Q: The target is a DUF5071 domain-containing protein from Leisingera: MYLDVSVAGGTWYCDCMTPSFPTPQNKFNVQAVERALNHGSPPDGETISELLEWTQDENWPVAGPVTKLLSSFGRGVAPALIEVLGGDDSTWKHALLRGLVLQLEPDTWVLVEPAVRRLAEHPTDEEVREDVNTAAQKALAQHSNLSG

The starting nanobody, numbered sequentially along its chain, is: QVQLQESGGGLVQAGGSLRLSCAASGRTFSRYAMGWFRQAPGKEREFVATIGSFSGKAYYTDSVKGRFTISRDNAKNTVYLQMNSLKPDDTAVYYCAAILRAPGRDVEPEDYDYWGQGTQVTVSS

Predicted complex (target, then binder):
């Protein structure tokens, strides 16, 4: 696709800028997620981190569709997901363990499993209060069954 | 749950620079999307720049792109707005705002729950 350039004083537009990967503009913008599913290739890590922010509240209409989208990116999702699971937002960790983490492909799961195992086996007090450890144990069990 | 206090406003000549700071108090600053909004006399409050709680991706209104930079320092519970190449049209009261667990792409003022008192920026010709 060619850029639309005018050097004679018009507005110019550089096609060398890759079109942005479609991301939701608000919690109701499910159509952006459908466009992203048809995009064809995973986005960069910054965009993956932006998409992951839409999983922070399970009640948002986009949360489920975004989770499905993220699960399709393969290993590229692992760095951002590991960072959240290692962080201090137990509510978000719990949501991810019950959603995205359960949907990971085996190659991605192998990268994420150590973070999930820490949550299952060595949780903080807050993580126990928020049932993060229980969700992590269920995720470990589910992935063990799928690999077997 | 979060209280916000802006600083760094003042009078500056066109072409000059200012750096605004917004100190947050309270727990869990890292879970908030943060933004800078402004209101000129006789105008509605408008989005200037926002930054997500996790991704660090920044969003800017068109009139400030390339001139303003939002950043955050979670260790200091502070968000900044570096304003370069200031124009008289940038004159406004600038407000820091926060919303819990929201993506930085949310630029609507009515979605933000916590607000600072504002700091005046005046850009003279």
């Amino acid at each position: 696709m060619y850029l639309d350039v005018s050097v004679a004083g018009g507005t110019w537009y550089c096609d060398c800028m890759t079109p942005s990967f479609p991301t939701p503009q608000n919690k109701f913008n499910v159509q952006a997620v459908e466009r992203a599913l048809n995009h064809g290739s995973p986005p960069d890590g910054e965009t993956i981190s932006e998409l992951l922010e839409w999983t922070q509240d399970e009640n948002w209409p986009v949360a489920g569709p975004v989770t499905k989208l993220l699960s399709s990116f393969g290993r590229g999702v692992a760095p951002a997901l590991i960072e959240v699971l290692g962080g201090d937002d137990s509510t978000w960790k719990h949501a991810l363990l019950r959603g995205l983490v359960l949907q990971l492909e085996p190659d991605t799961w192998v990268l994420v499993e150590p973070a999930v195992r820490r949550l299952a086996e060595h949780p903080t007090d807050e993580e126990v209060r928020e049932d993060v450890n229980t969700a992590a144990q269920k995720a470990l069990a589910q992935h063990s069954n799928l690999s077997g | 749950q979060v209280q916000l206090q802006e600083s760094g406003g003042g009078l500056v000549q066109a072409g000059g620079s200012l750096r605004l700071s917004c100190a947050a108090s309270g727990r869990t600053f890292s879970r908030y999307a943060m933004g800078w909004f402004r209101q000129a006399p006789g105008k509605e409050r408008e989005f200037v720049a926002t930054i997500g709680s996790f991704s660090g991706k920044a969003y800017y209104t068109d009139s400030v792109k390339g001139r303003f930079t939002i950043s955050r320092d979670n260790a200091k519970n502070t968000v900044y707005l570096q304003m370069n190449s200031l124009k008289p049209d940038d004159t406004a009261v600038y407000y820091c705002a926060a919303i819990l667990r929201a993506p930085g792409r949310d630029v609507e003022p009515e979605d933000y729950d916590y607000w600072g008192q504002g700091t005046q920026v005046t850009v003279s010709s």

A: All structures and binding effects here come from prediction, not measurement.

Q: The first mutant combines Gly56Asp in CDR2 with Arg105Gly in CDR3. Gly56 has no steady target contact, and Arg105 rests against the target's Gln25. What happens?

A: Predicted binding is weaker. Asp56 finds no partner, and Gly105 only grazes the target's Pro24, Gln25 and Trp54. Lost packing or added negative charge near an acidic surface could be responsible. The baseline remains the starting design.

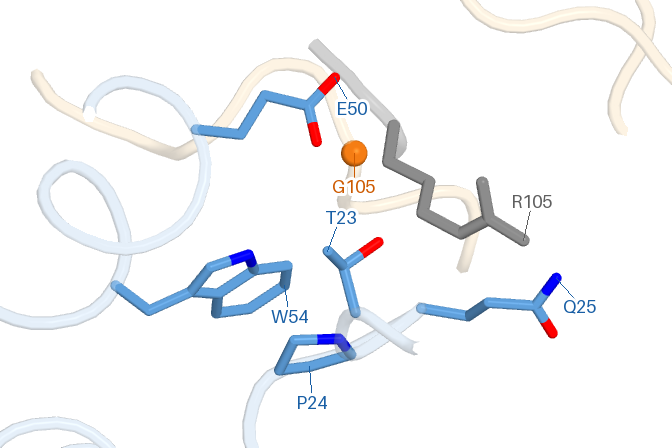
Arg105Gly, with the old side chain gray, the new residue orange and target residues, including Pro24, Gln25 and Trp54, blue. Dashes in these pictures mark polar contacts in a single prediction; a bond that most other predictions lack is treated as absent in the text.

Q: What about Phe54Val with Ala102His? In CDR2, Phe54 lies against the target's Ser49, Leu52, Glu53, Ala80, Glu83, Val84 and Trp92, and its backbone hydrogen-bonds to Glu53. Ala102 in CDR3 brushes the target's Gln56 and Trp60.

A: The calculation strongly disfavors the pair and gives no reliable binding arrangement. Valine probably cannot fill the ring's space, though His102 may contribute too.

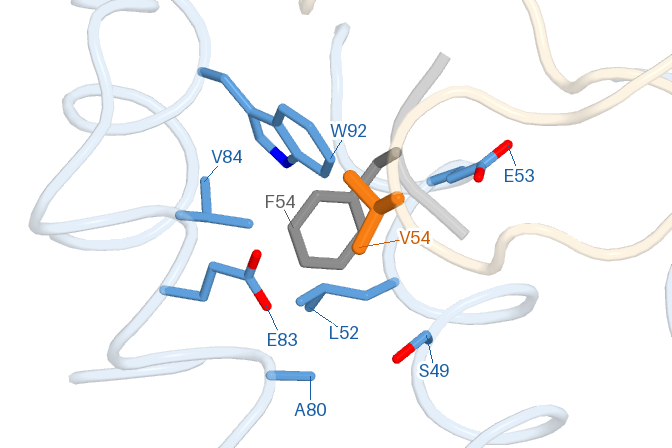
Phe54Val beside target residues Leu52, Glu53, Val84 and Trp92.

Q: And Phe54Val with Arg105Pro, replacing both that ring and the arginine against the target's Gln25?

A: This mutant is predicted to bind far more weakly, again without a trustworthy placement. Suspicion falls on the shared valine, and proline's own effect cannot be read here.

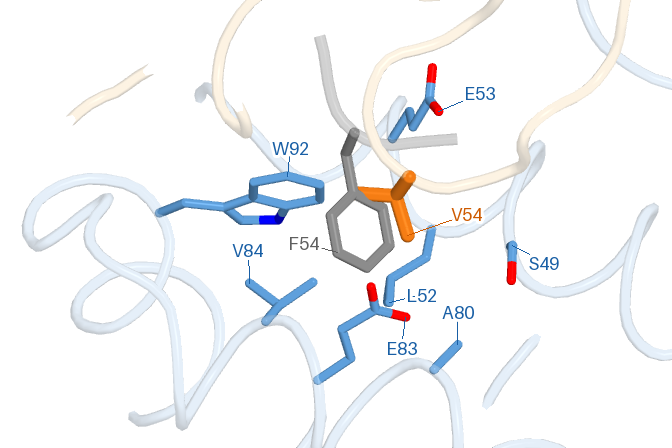
Phe54Val near target residues Ser49, Ala80 and Glu83.

Q: What does Phe54Val do alone to the contact with the target's helices?

A: It is predicted to weaken binding greatly, leaving no dependable complex. This mutation is enough to account for both preceding results. The broad ring likely anchors CDR2 against the target's Leu52, Val84 and Trp92, a span too wide for a short, branched side chain.

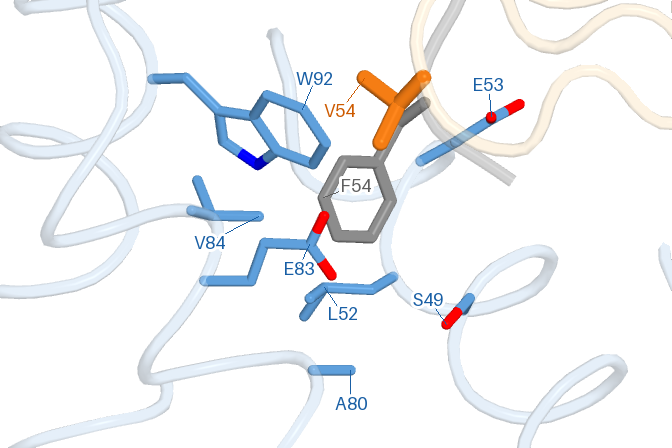
Phe54Val among target residues Leu52, Ala80, Val84 and Trp92.

Q: How does Lys57Tyr with Arg105Ser fare? Lys57 in CDR2 leans on the target's Glu50, and Arg105 on its Gln25.

A: Predicted binding is much weaker, and the nanobody cannot be placed with confidence. Removing two positive charges may reduce attraction to this acidic site, but the mutations cannot be judged separately.

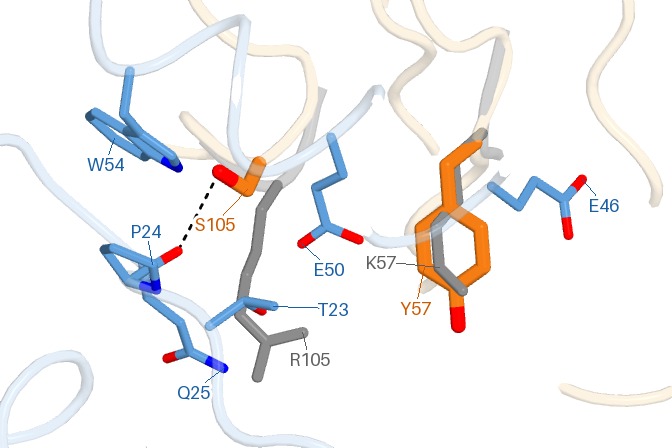
Arg105Ser and Lys57Tyr with target residues Gln25, Glu46 and Glu50.

Q: Suppose Phe54Leu replaces the ring beside the target's Trp92, while Arg105Glu reverses the charge beside its Gln25?

A: The pair is heavily disfavored by the calculation, with no credible complex. Leucine is hydrophobic but lacks the flat aromatic face, and glutamate may be repelled by the target's acids. Either could matter.

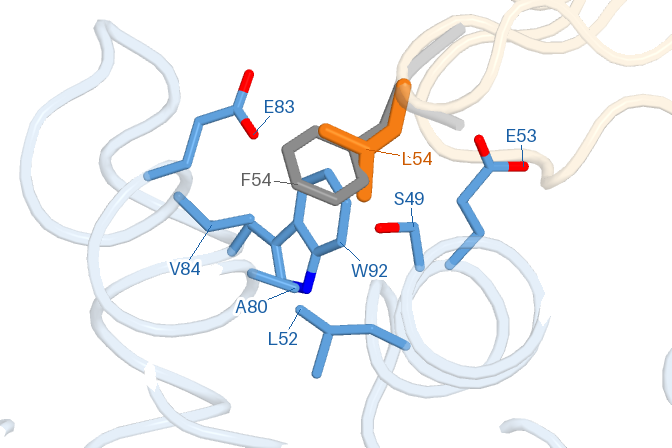
Phe54Leu facing target residues Leu52, Val84 and Trp92.

Q: Next come Ser53Trp and Pro103Ala. In CDR2, the backbone of Ser53 hydrogen-bonds to the target's Glu53. In CDR3, Pro103 sits against the target's Glu53, Trp54 and Trp60.

A: Predicted binding is about unchanged, so the baseline stays. The binder's Trp53 meets the target's Gln56 and Trp92, Ala103 keeps Glu53 and Trp54, and Lys57 gains a hydrogen bond to the target's Thr47. However, the binder's Arg31 loses its salt bridge to Glu126, and its Arg101 stops packing on Gln56. Gains and losses seem to cancel.

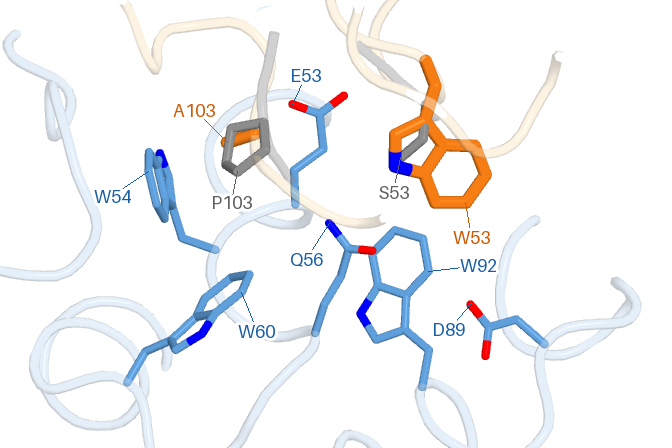
Pro103Ala and Ser53Trp with target residues Glu53, Trp54, Gln56 and Trp92.

Q: What about Lys57Phe with Pro103Trp, putting aromatic rings where the binder touches the target's Glu50 and its Glu53, Trp54 and Trp60?

A: These mutations are predicted to weaken binding sharply, and no reliable arrangement emerges. Tryptophan may be too bulky for proline's place, while phenylalanine gives up a positive charge beside Glu50.

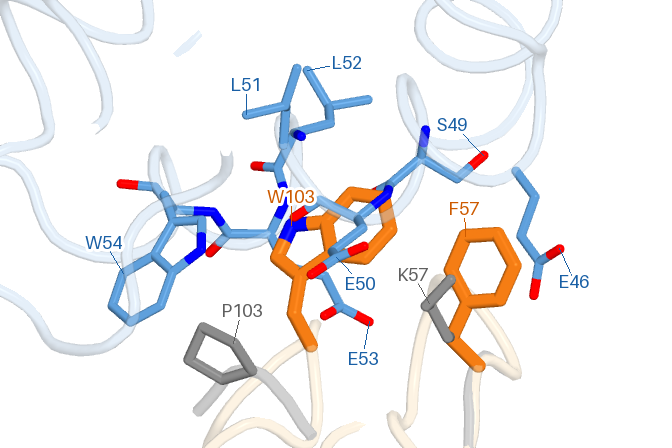
Pro103Trp and Lys57Phe, overlaid on the baseline's pose, near target residues Glu50, Glu53 and Trp54.

Q: And Ser55Asp with Arg105Val? Ser55 in CDR2 touches the target's Ser49 and Glu50 and hydrogen-bonds to its Glu53 through both backbone and side chain. Arg105 lies on the target's Gln25.

A: The mutant is predicted to bind more weakly. It docks differently, and neither new residue holds a steady contact. Aspartate plausibly hurts by replacing a hydrogen-bond donor with a negative charge among glutamates, though valine may share the blame.

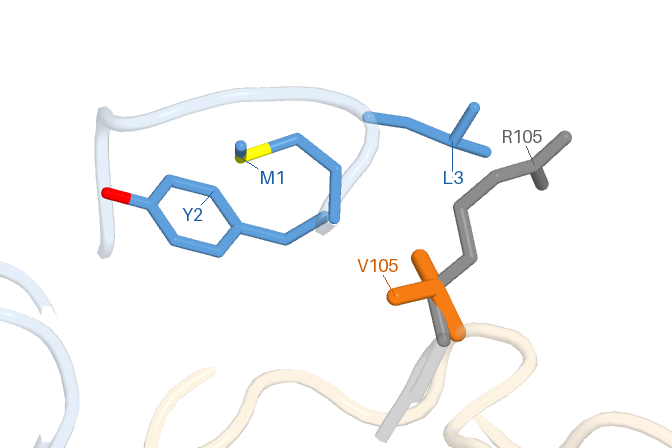
Arg105Val, with the old binder overlaid on the new pose, near target residues Met1, Tyr2 and Leu3.

Q: What does Pro103Ala do by itself, where proline meets the target's Glu53, Trp54 and Trp60?

A: It is predicted to strengthen binding and becomes the baseline. Ala103 keeps Glu53 and Trp54, while the binder's Arg101 gains packing on Trp60 and a hydrogen bond from its backbone to the target's Gln56. Removing proline's ring may let CDR3 settle more closely. This also suggests that Ser53Trp offset the benefit earlier.

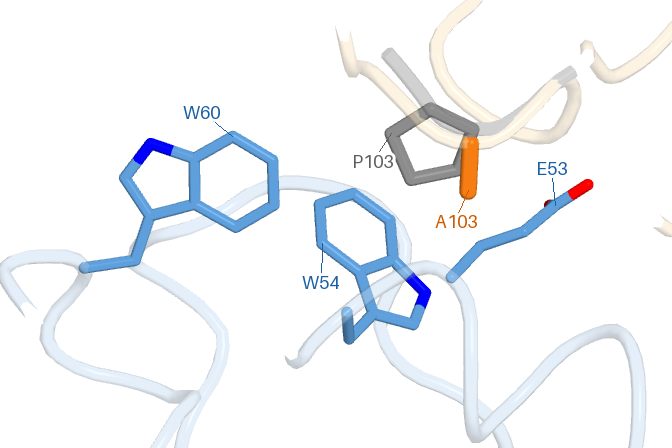
Pro103Ala beside target residues Glu53, Trp54 and Trp60.

Q: On that baseline, how does Arg105Met fare at the contact with the target's Gln25?

A: The calculation disfavors it. Met105 forms a backbone-to-backbone hydrogen bond with Gln25, but the binder's Arg101 loses its new contacts with Gln56 and Trp60, and Lys57 slips off the target's Glu46. Losses elsewhere apparently outweigh the local gain.

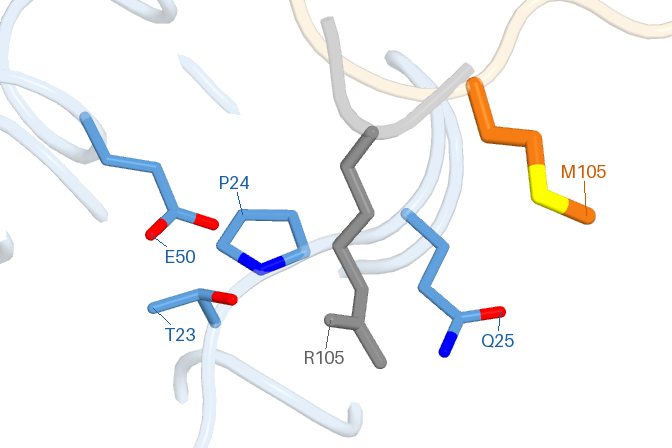
Arg105Met near target residues Thr23, Pro24 and Gln25.

Q: What about Lys57His with Arg105Leu? Lys57 now touches the target's Glu46 and forms a salt bridge with its Glu50, and Arg105 still meets its Gln25.

A: Predicted binding is far weaker, with no convincing placement. Histidine is shorter and mostly neutral, so it is unlikely to keep that salt bridge. Each Lys57 replacement so far has fared badly, but always alongside another mutation.

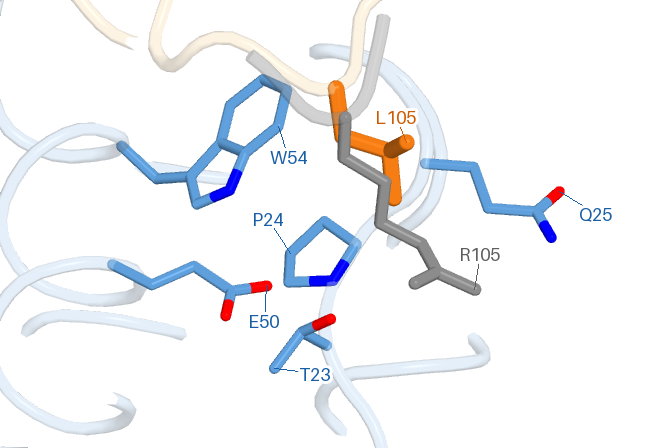
Arg105Leu near target residues Pro24, Gln25 and Trp54.

Q: Now take Gly52Thr with Asp106Asn. Gly52 in CDR2 scarcely reaches the target's Glu53, and Asp106 in CDR3 skims its Gln25 and Asn26.

A: This mutant is predicted to bind more tightly and becomes the baseline. Thr52 packs against Glu53 and hydrogen-bonds to it, while Asn106 has no lasting contact. The backbone hydrogen bond to the target's Gln56 passes from Arg101 to Ala102. The binder's Tyr59 loses its hydrogen bond to Glu50, and Lys57 leaves Glu46. Threonine's hydroxyl is a plausible source of the gain, but removing a negative charge may help too.

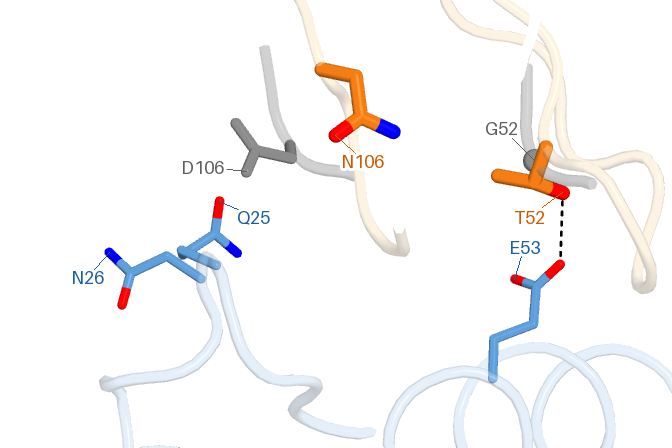
Gly52Thr and Asp106Asn with target residues Gln25, Asn26 and Glu53.

Q: And Arg31Ser with Arg101Gly? Arg31 in CDR1 hydrogen-bonds to the backbone of the target's Asp88, touches its Asp89 and forms a salt bridge with its Glu126. Arg101 in CDR3 lies along the target's Gln56 and Thr91 and pairs with its Asp89.

A: The calculation strongly disfavors this mutant and finds no dependable complex. Neither replacement has the reach or charge to keep those salt bridges, which likely explains the loss, although each arginine's share is unknown.

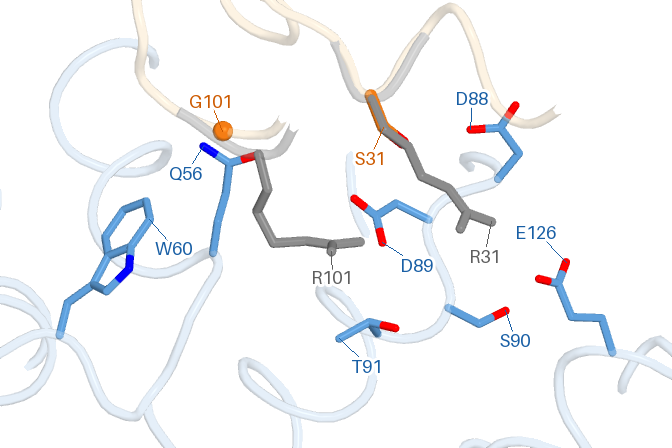
Arg101Gly and Arg31Ser, overlaid on the baseline's pose, near target residues Asp88, Asp89 and Glu126.

Q: What does Phe54Asn do, where the ring contacts the target's Ser49, Glu53, Ala80, Glu83, Val84 and Trp92?

A: Predicted binding becomes much weaker, and the placement is unreliable. A small polar amide probably covers this partly hydrophobic surface poorly. Together with valine and leucine, it points to a need for the ring's size and shape.

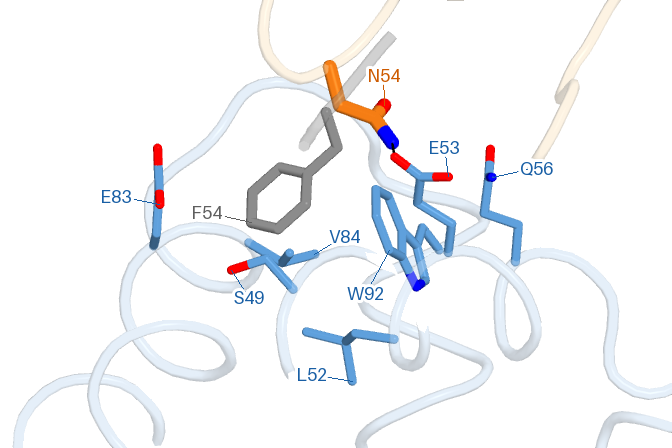
Phe54Asn among target residues Glu53, Glu83, Val84 and Trp92.

Q: How about Gly56Leu with Arg105Pro? Gly56 has no steady contact, and Arg105 now only brushes the target's Gln25.

A: The pair is favored by the calculation and becomes the baseline. Pro105 packs against Gln25, while Leu56 makes no consistent contact. Proline may steady CDR3, but the contacts explain little and neither mutation can take sole credit. Evidently position 105 need not be positive, and proline's earlier poor showing probably reflected Phe54Val.

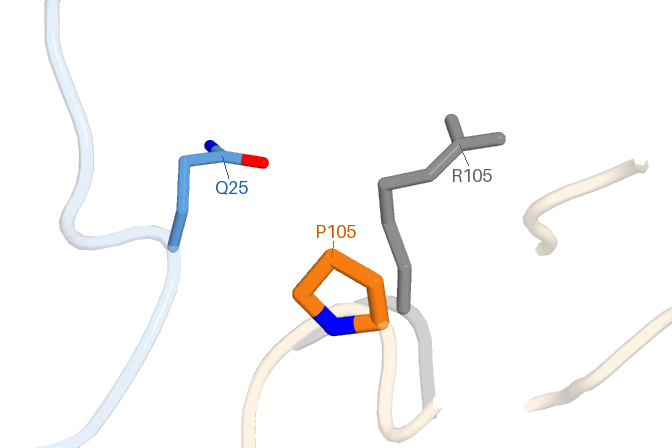
Arg105Pro beside the target's Gln25.

Q: What about Thr52Ala with Ala103Leu? Thr52 hydrogen-bonds to the target's Glu53, and Ala103 now touches the target's Glu53, Trp54 and Trp60.

A: This mutant is predicted to bind far more weakly. Ala52 hardly reaches Glu53, while Leu103 keeps alanine's partners. The binder's Arg101 loses its packing on Gln56 and Thr91, and Ala102 its hydrogen bond to Gln56. New polar contacts, from the binder's Arg31 to Asp89, Ser53 to Glu53 and Arg101 to Gln56, do not compensate. The missing hydroxyl, leucine nudging CDR3 aside, or both may be responsible.

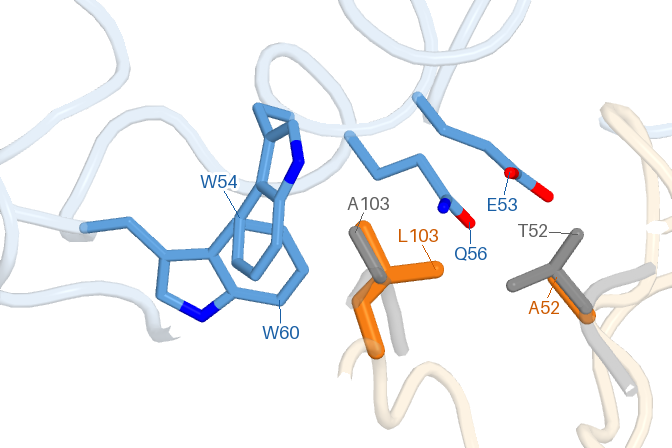
Ala103Leu and Thr52Ala with target residues Glu53, Trp54, Gln56 and Trp60.

Q: Which design is best overall?

A: The baseline carrying Gly52Thr, Gly56Leu, Pro103Ala, Arg105Pro and Asp106Asn has a confidently modelled interface and is predicted to bind far more tightly than the start. Its sequence is: QVQLQESGGGLVQAGGSLRLSCAASGRTFSRYAMGWFRQAPGKEREFVATITSFSLKAYYTDSVKGRFTISRDNAKNTVYLQMNSLKPDDTAVYYCAAILRAAGPNVEPEDYDYWGQGTQVTVSS

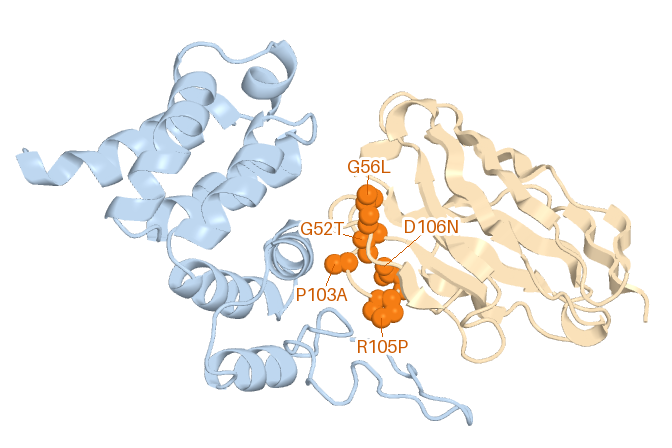
The final complex, with the target pale blue, the binder pale orange and side chains that differ from the start as orange spheres.

Q: What does this target want from a binder?

A: The predictions favor phenylalanine at binder position 54, against the helical surface around the target's Val84 and Trp92. They favor small hydroxyl side chains, Thr52 and Ser55, bonding to the target's Glu53, and long positive ones, Arg31 and Arg101, reaching its Asp88, Asp89 and Glu126. In CDR3, they favor a small Ala103 against the target's Trp54 and Trp60, with the nearby backbone bonding to its Gln56. Pro105 suits the target's Gln25, at least alongside Leu56.

The clearest thing to avoid is shrinking Phe54. On evidence from paired mutations, the predictions also disfavor bulk at binder position 103, replacing Lys57, removing the Arg31 and Arg101 pair, and adding negative charge near this acidic site.